# Substitutions in a minibinder against dTDP-glucose 4,6-dehydratase

The target was dTDP-glucose 4,6-dehydratase from Bacteroidota.

Target sequence: MPTIVTNCSNNYGPYQFPEKLIPLFINNIRHRKPLPVYGKGENVRDWLYVVDHARAIDVIFHNGKIADTYNIGGFNEWKNIDIIKVLIKTVDRLLGNPEGYSLDLITYVTDRLGHDMRYAIDSTKLQRELGWEPSLQFEEGIEKTVKWYLENQEWMDNVTSGDYQRYYEETYDN

Starting binder: ERVRLRLNAEKLDSRFLRQIRAAIEAYGGGFNSEFRRNLFAAADALADDDDDDDDLEFTLERERR

All structures and binding effects described here were computed, not measured.

## Arg2Tyr + Phe31Ile

Binder Arg2, on the first strand, grazed target Met1 and Pro2, while loop residue Phe31 lay against target Ala54 and Arg55. After these substitutions, predicted affinity was about the same, and the starting design remained the baseline. Tyr2 brushed only Pro2, and Ile31 kept both partners, suggesting that this patch did not require a ring.

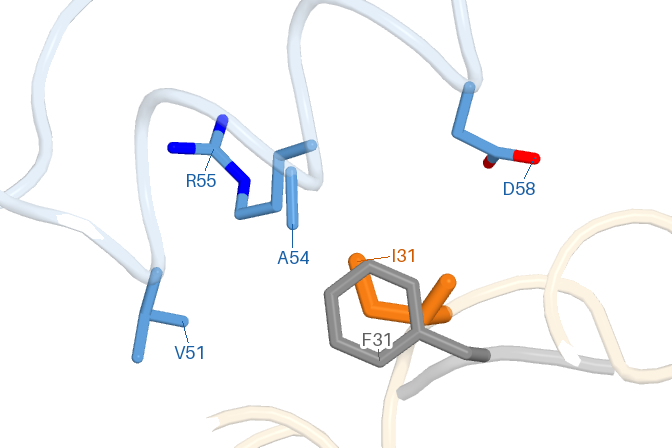
Phe31Ile near target Ala54 and Arg55, with the old side chain gray, the new one orange and target residues blue. Dashes in these pictures mark polar contacts in a single prediction; some don't hold up in repeat predictions, and the text doesn't count them.

## Glu10Arg + Tyr27Phe

Binder Glu10, in a loop, skimmed target Tyr119, and Tyr27, on the first helix, rested on target Pro14. With both substitutions installed, the binder was predicted to be roughly equivalent, so neither was kept. Arg10 packed against Tyr119 and formed a salt bridge with target Asp116, and Phe27 retained Pro14. Binder Leu5 lost target Phe61, however, which may have offset any gain.

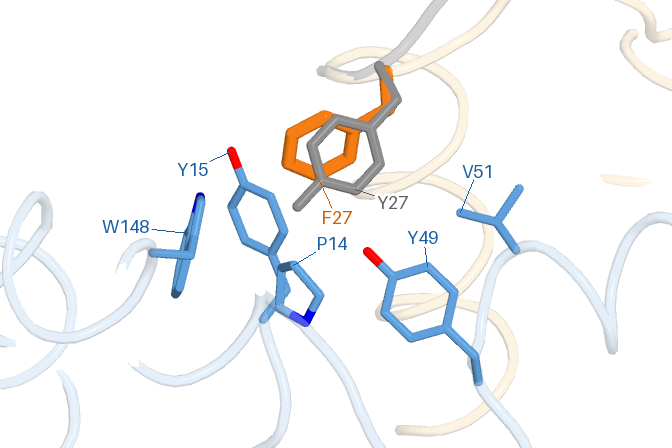
Tyr27Phe beside target Pro14 and Tyr15.

## Phe35Val

Phe35, on the binder's second helix, covered target Ile57 and Asp58. For Phe35Val, modelled binding held about steady, and the baseline stood. Valine reached only Asp58 and binder Leu5 lost target Phe61, while binder Tyr27 gained a hydrogen bond to target Tyr49. The large ring seemed dispensable here.

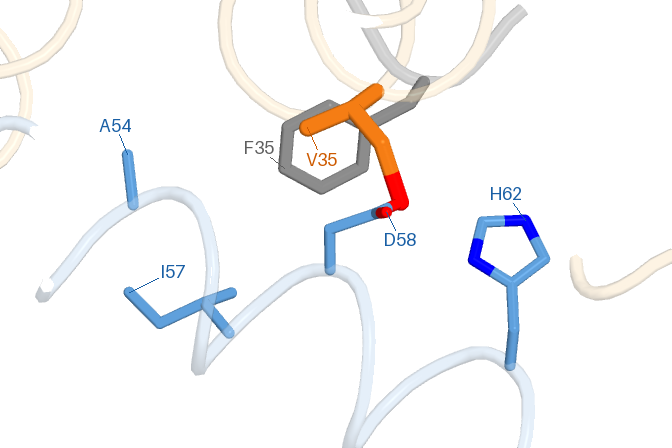
Phe35Val near target Ile57 and Asp58.

## Ala23Val

Ala23, on the binder's first helix, only just reached target Tyr15, Val50 and Val51. After Ala23Val, predicted affinity was much higher, and this variant became the baseline. Val23 settled against both target valines, probably filling a hydrophobic space that alanine had left open. Hydrogen bonds also appeared from binder Gln19 to target Asn11 and from the backbone of binder Asn32 to target Asp58.

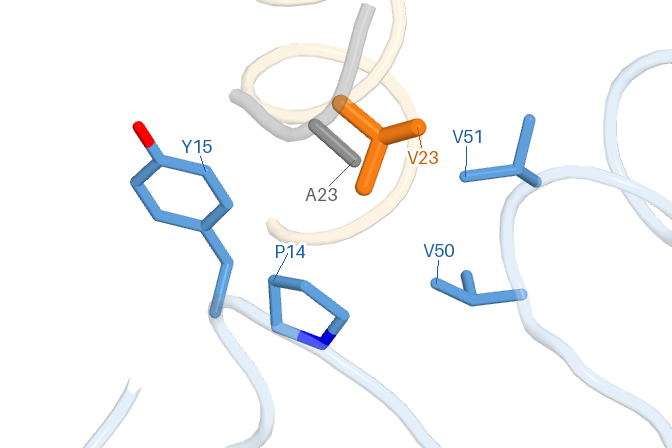
Ala23Val facing target Val50 and Val51.

## Ile20Phe + Asn32Arg

Binder Ile20, on the first helix, touched target Val50 and Ala54. Loop residue Asn32 hydrogen-bonded to target His62 and, through its backbone, to Asp58. With both substitutions, the design was predicted to be a superior binder and became the baseline.

Phe20 spread across target His53, Ala54 and Ile57, while binder Phe16 gave up Ile57. Arg32 kept the backbone bond and lay against His62 without hydrogen-bonding to it. Fuller coverage of the target helix by the ring is a plausible explanation, but neither substitution was tried alone.

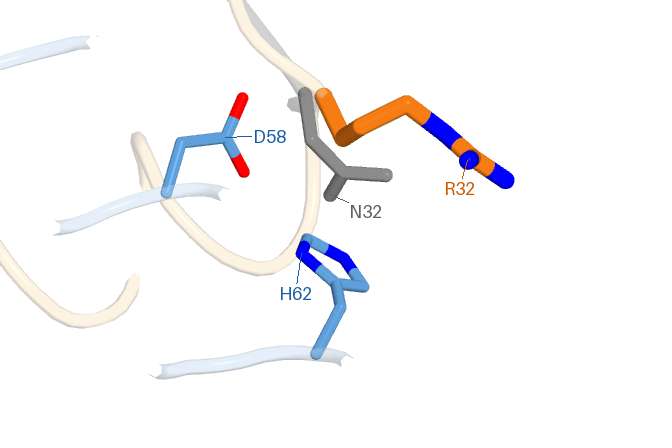
Asn32Arg beside target Asp58 and His62.

## Lys11Arg + Tyr27Lys

Binder Lys11, in the loop after the first strand, lay on target Cys8 and Ser9, and Tyr27 now leaned on target Val51. For this pair, computed binding was lower, and both substitutions were dropped. Arg11 exchanged Ser9 for target Tyr119, Lys27 still reached Val51, and binder Ala26 lost target Tyr15. Lysine may have covered this nonpolar patch less well than a ring, though Arg11 could also have been responsible.

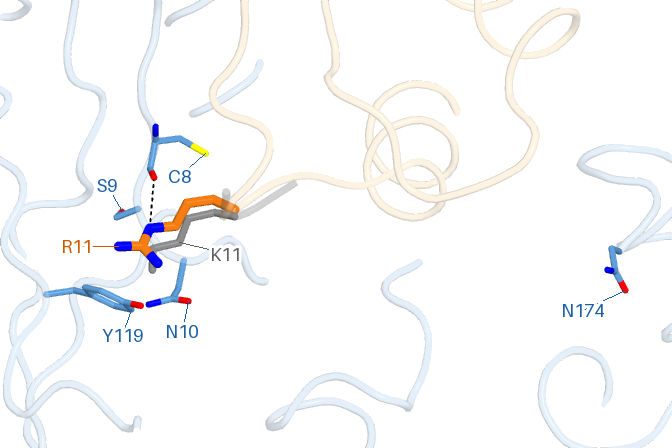
Lys11Arg near target Cys8, Ser9 and Tyr119.

## Glu34Ser

Glu34, on the binder's second helix, lay against target Phe61. After Glu34Ser, predicted affinity was lower, leaving the baseline unchanged. Serine hydrogen-bonded to target His62 but no longer reached Phe61, and binder Lys11 lost target Ser9. The new bond apparently did not repay the lost packing.

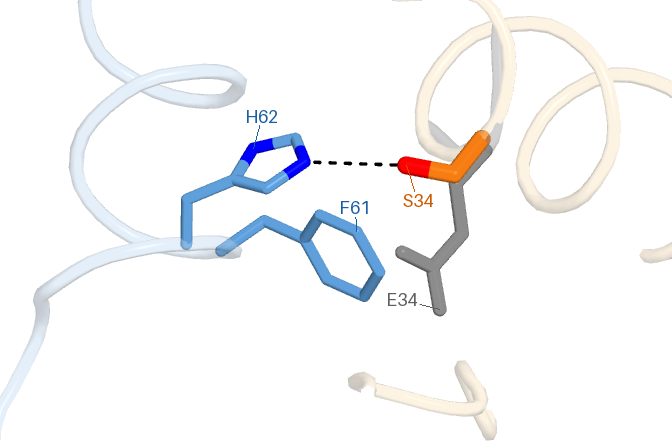
Glu34Ser beside target Phe61 and His62.

## Leu7Ile

Leu7, on the binder's first strand, touched target Ile57. With isoleucine there, the binder was predicted to be inferior, and leucine stayed. Ile7 kept that contact, and the strand gained backbone hydrogen bonds to target Thr6 and Cys8, but binder Lys11 and Leu12 lost target Ser9 and Cys8, respectively. Branching nearer the backbone may have disturbed the following loop.

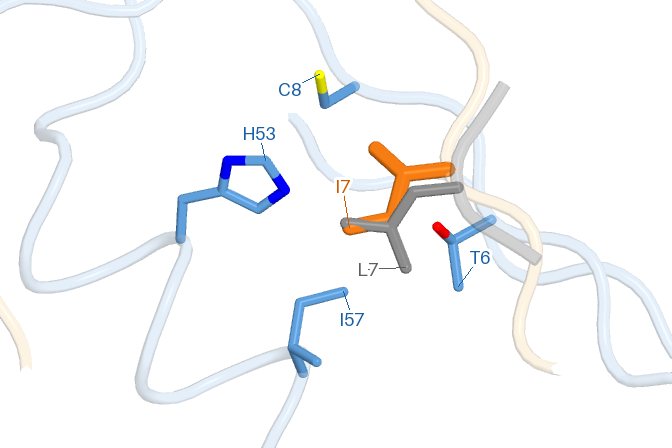
Leu7Ile near target Thr6, Cys8 and Ile57.

## Arg2Trp + Lys11Gly + Arg15Asp

Binder Arg2 grazed target Met1 and Pro2, Lys11 lay on target Cys8 and Ser9, and Arg15, on the first helix, met target Phe17. For this variant, modelled binding was lower, and none of it was kept. Trp2 packed against Met1, but Gly11 merely brushed target Lys20, and Asp15, still on Phe17, sat close to target Glu19. Lost loop packing and charge repulsion were both plausible costs.

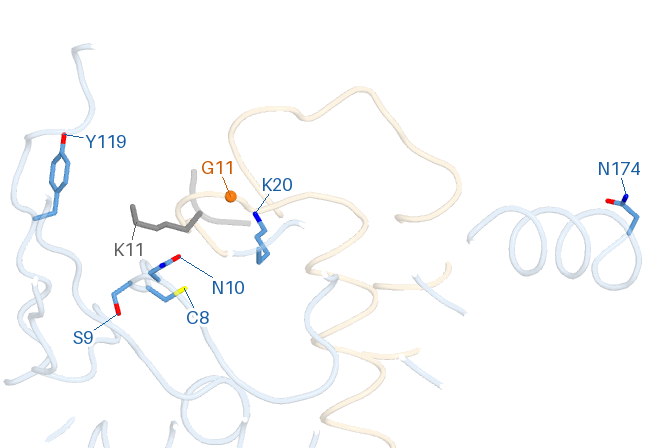
Lys11Gly near target Cys8, Ser9 and Lys20.

## Ala22Ile + Ile24Met

On the binder's first helix, Ala22 rested on target Tyr15 and Ile24 on target Ala54. After these substitutions, predicted affinity was much lower, and both were discarded. Ile22 still met Tyr15, whereas Met24 hardly reached Ala54. Crowding at 22 or looser packing at 24 might have contributed, but the contacts did not explain so large a drop.

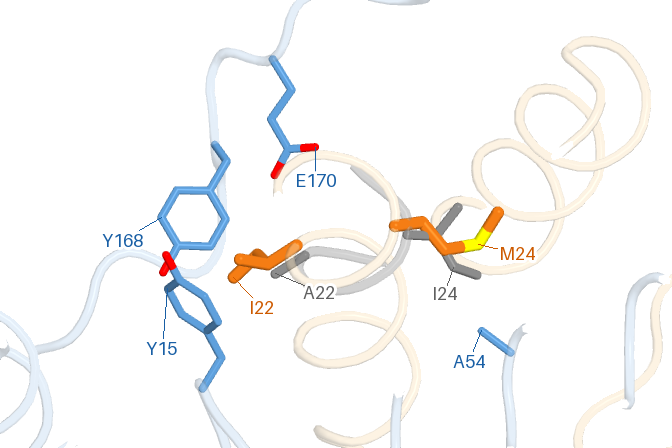
Ala22Ile + Ile24Met beside target Tyr15 and Ala54.

## Asn8Arg + Phe31Leu + Leu60Ala

Binder Asn8 paired its backbone with target Thr6 and hydrogen-bonded to Asn7. Phe31 covered target Ala54, Arg55 and Asp58, and Leu60, on the second strand, touched target Phe61. With all three substitutions, the design was predicted to bind better and became the baseline.

Arg8 lay along target Val5 and Asn7, with backbone bonds to both Thr6 and Cys8. Leu31 retained only Asp58, and Ala60 still reached Phe61. Binder Lys11 and Leu12 lost packing, while binder Asp13 was no longer near the like charge of target Glu19. Longer strand pairing may have helped, but Leu7Ile had also produced that Cys8 bond without a net gain, so the cause remained uncertain.

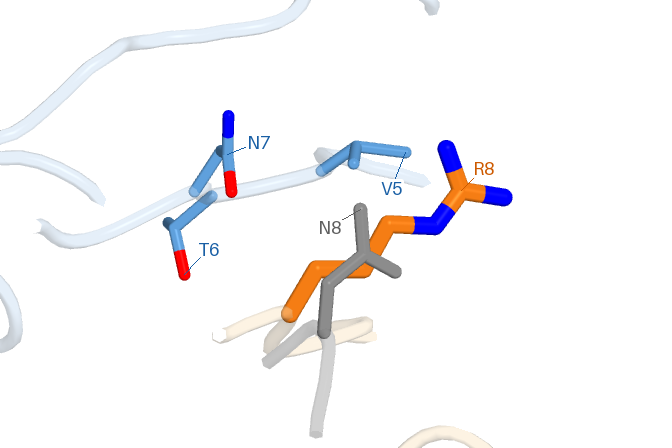
Asn8Arg along target Val5, Thr6 and Asn7.

## Val3Pro + Gly30Asp

Val3, on the binder's first strand, sat against target Ile4 and Ile66, and loop residue Gly30 skimmed target Asp58 and His62. For this pair, predicted binding was lower, and the baseline stood. The binder shifted on the target, with Asp30 forming a salt bridge to target Arg55 and Pro3 making no stable contact. Binder Arg6 replaced Arg4 as the backbone partner of target Pro2, suggesting that the strand had slipped out of register.

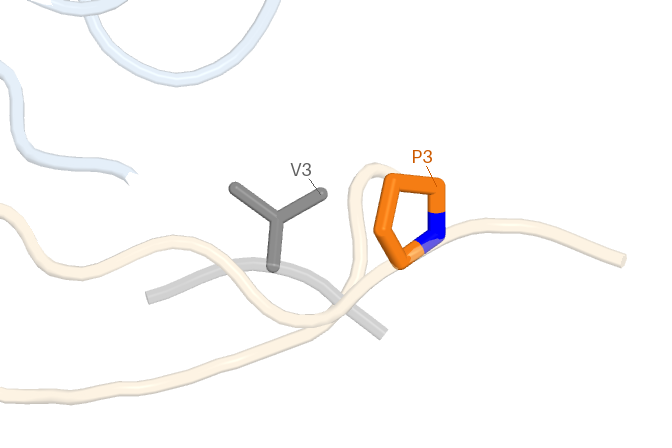
Val3Pro, with the old binder laid onto the new pose and no target residue close enough to draw.

## Gly30Asp

This variant changed only binder Gly30, at the edge of target Asp58 and His62. After Gly30Asp, computed affinity was lower, so glycine stayed. Asp30 found no lasting partner, although binder Arg32 gained a hydrogen bond to His62. The loop may need glycine's flexibility, or the nearby Asp58 may disfavor another acid.

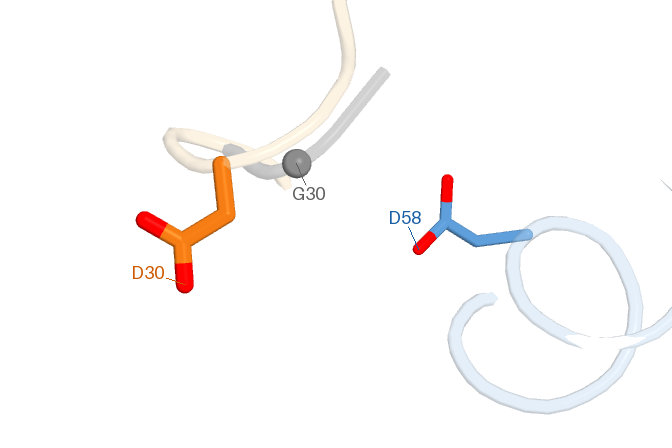
Gly30Asp near target Asp58.

## Leu5Gln + Val23Leu

Binder Leu5, on the first strand, touched target Ile4, and Val23 nestled against target Val50 and Val51. With both substitutions, the binder was predicted to be far inferior, and neither was retained. No reliable binding arrangement emerged, so there were no new contacts to interpret. Glutamine may have been too polar for the strand's hydrophobic face, or leucine too large for the space valine filled.

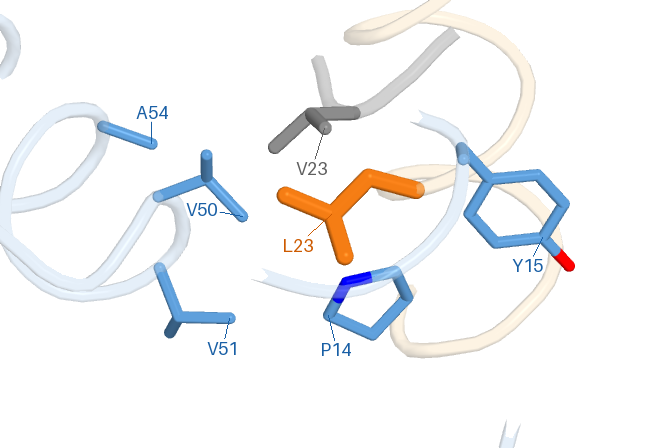
Val23Leu near target Val50 and Val51.

## Gln19Glu + Ala47Ile

Gln19, on the binder's first helix, lay against target Tyr15 and Gln16 and hydrogen-bonded to the backbone of Pro14. Ala47, on the second helix, had no persistent target contact. For this pair, predicted binding was higher, and the variant became the baseline.

Binder Glu19 formed a salt bridge with target Lys20, hydrogen-bonded to the backbone of target Phe17 and packed along Gln16 and Phe17. These interactions probably outweighed its proximity to the target's own Glu19. Ile47 made no steady contact either, though an indirect contribution could not be excluded.

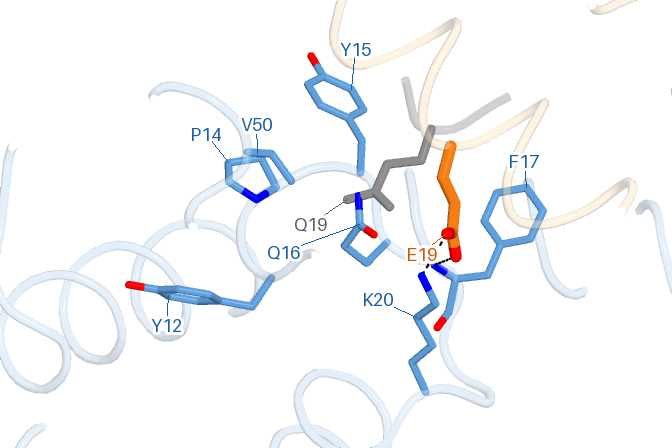
Gln19Glu beside target Gln16, Phe17 and Lys20.

## Val3Pro

Binder Val3 now sat against target Ile4, Phe61 and Ile66. After Val3Pro alone, predicted affinity was much lower, and valine stayed. The variant could not be placed on the target with confidence. Proline lacks an amide hydrogen and fits poorly in a regular strand, which could explain both this result and the earlier slippage.

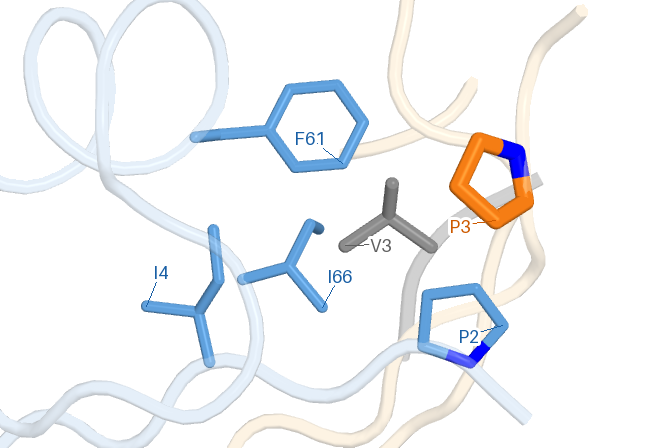
Val3Pro laid onto the earlier design's pose, near target Ile4, Phe61 and Ile66.

## What this target wants from a binder

The best design carried Asn8Arg + Gln19Glu + Ile20Phe + Ala23Val + Phe31Leu + Asn32Arg + Ala47Ile + Leu60Ala. It was predicted to bind far better than the start, with a confidently modelled interface.

Final binder: ERVRLRLRAEKLDSRFLREFRAVIEAYGGGLRSEFRRNLFAAADALIDDDDDDDDLEFTAERERR

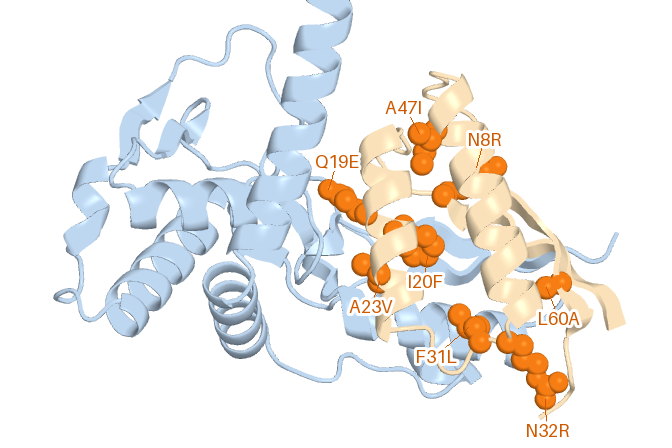
The final complex, with the target pale blue, the binder pale orange and side chains that differ from the start as orange spheres.

The predictions favored a binder strand paired with the target's N-terminal segment, from Pro2 to Cys8, through the backbones of binder residues 4, 6 and 8. Binder Val3, Leu5 and Leu7 supplied its hydrophobic face against target Ile4, Ile57, Phe61 and Ile66.

On the binder's first helix, the clearest preference was for valine over alanine at 23, against target Val50. The favored designs also had an aromatic ring at 20 over target His53 and Ile57, and an acid at 19 beside target Lys20, although both arrived with other substitutions. They retained Ala22, Ile24 and Tyr27 around target Tyr15, Ala54 and Val51. Binder positions 31 and 35 tolerated smaller hydrophobic side chains.

The predictions argued against proline at binder position 3, isoleucine at 7, aspartate at 30 and serine at 34. Combined variants gave less specific warnings against a polar residue at 5, larger side chains at 22 or 23, methionine at 24, lysine at 27, changes to Lys11, and an acid at 15 near target Glu19. An added hydrogen bond or salt bridge did not by itself ensure better predicted binding.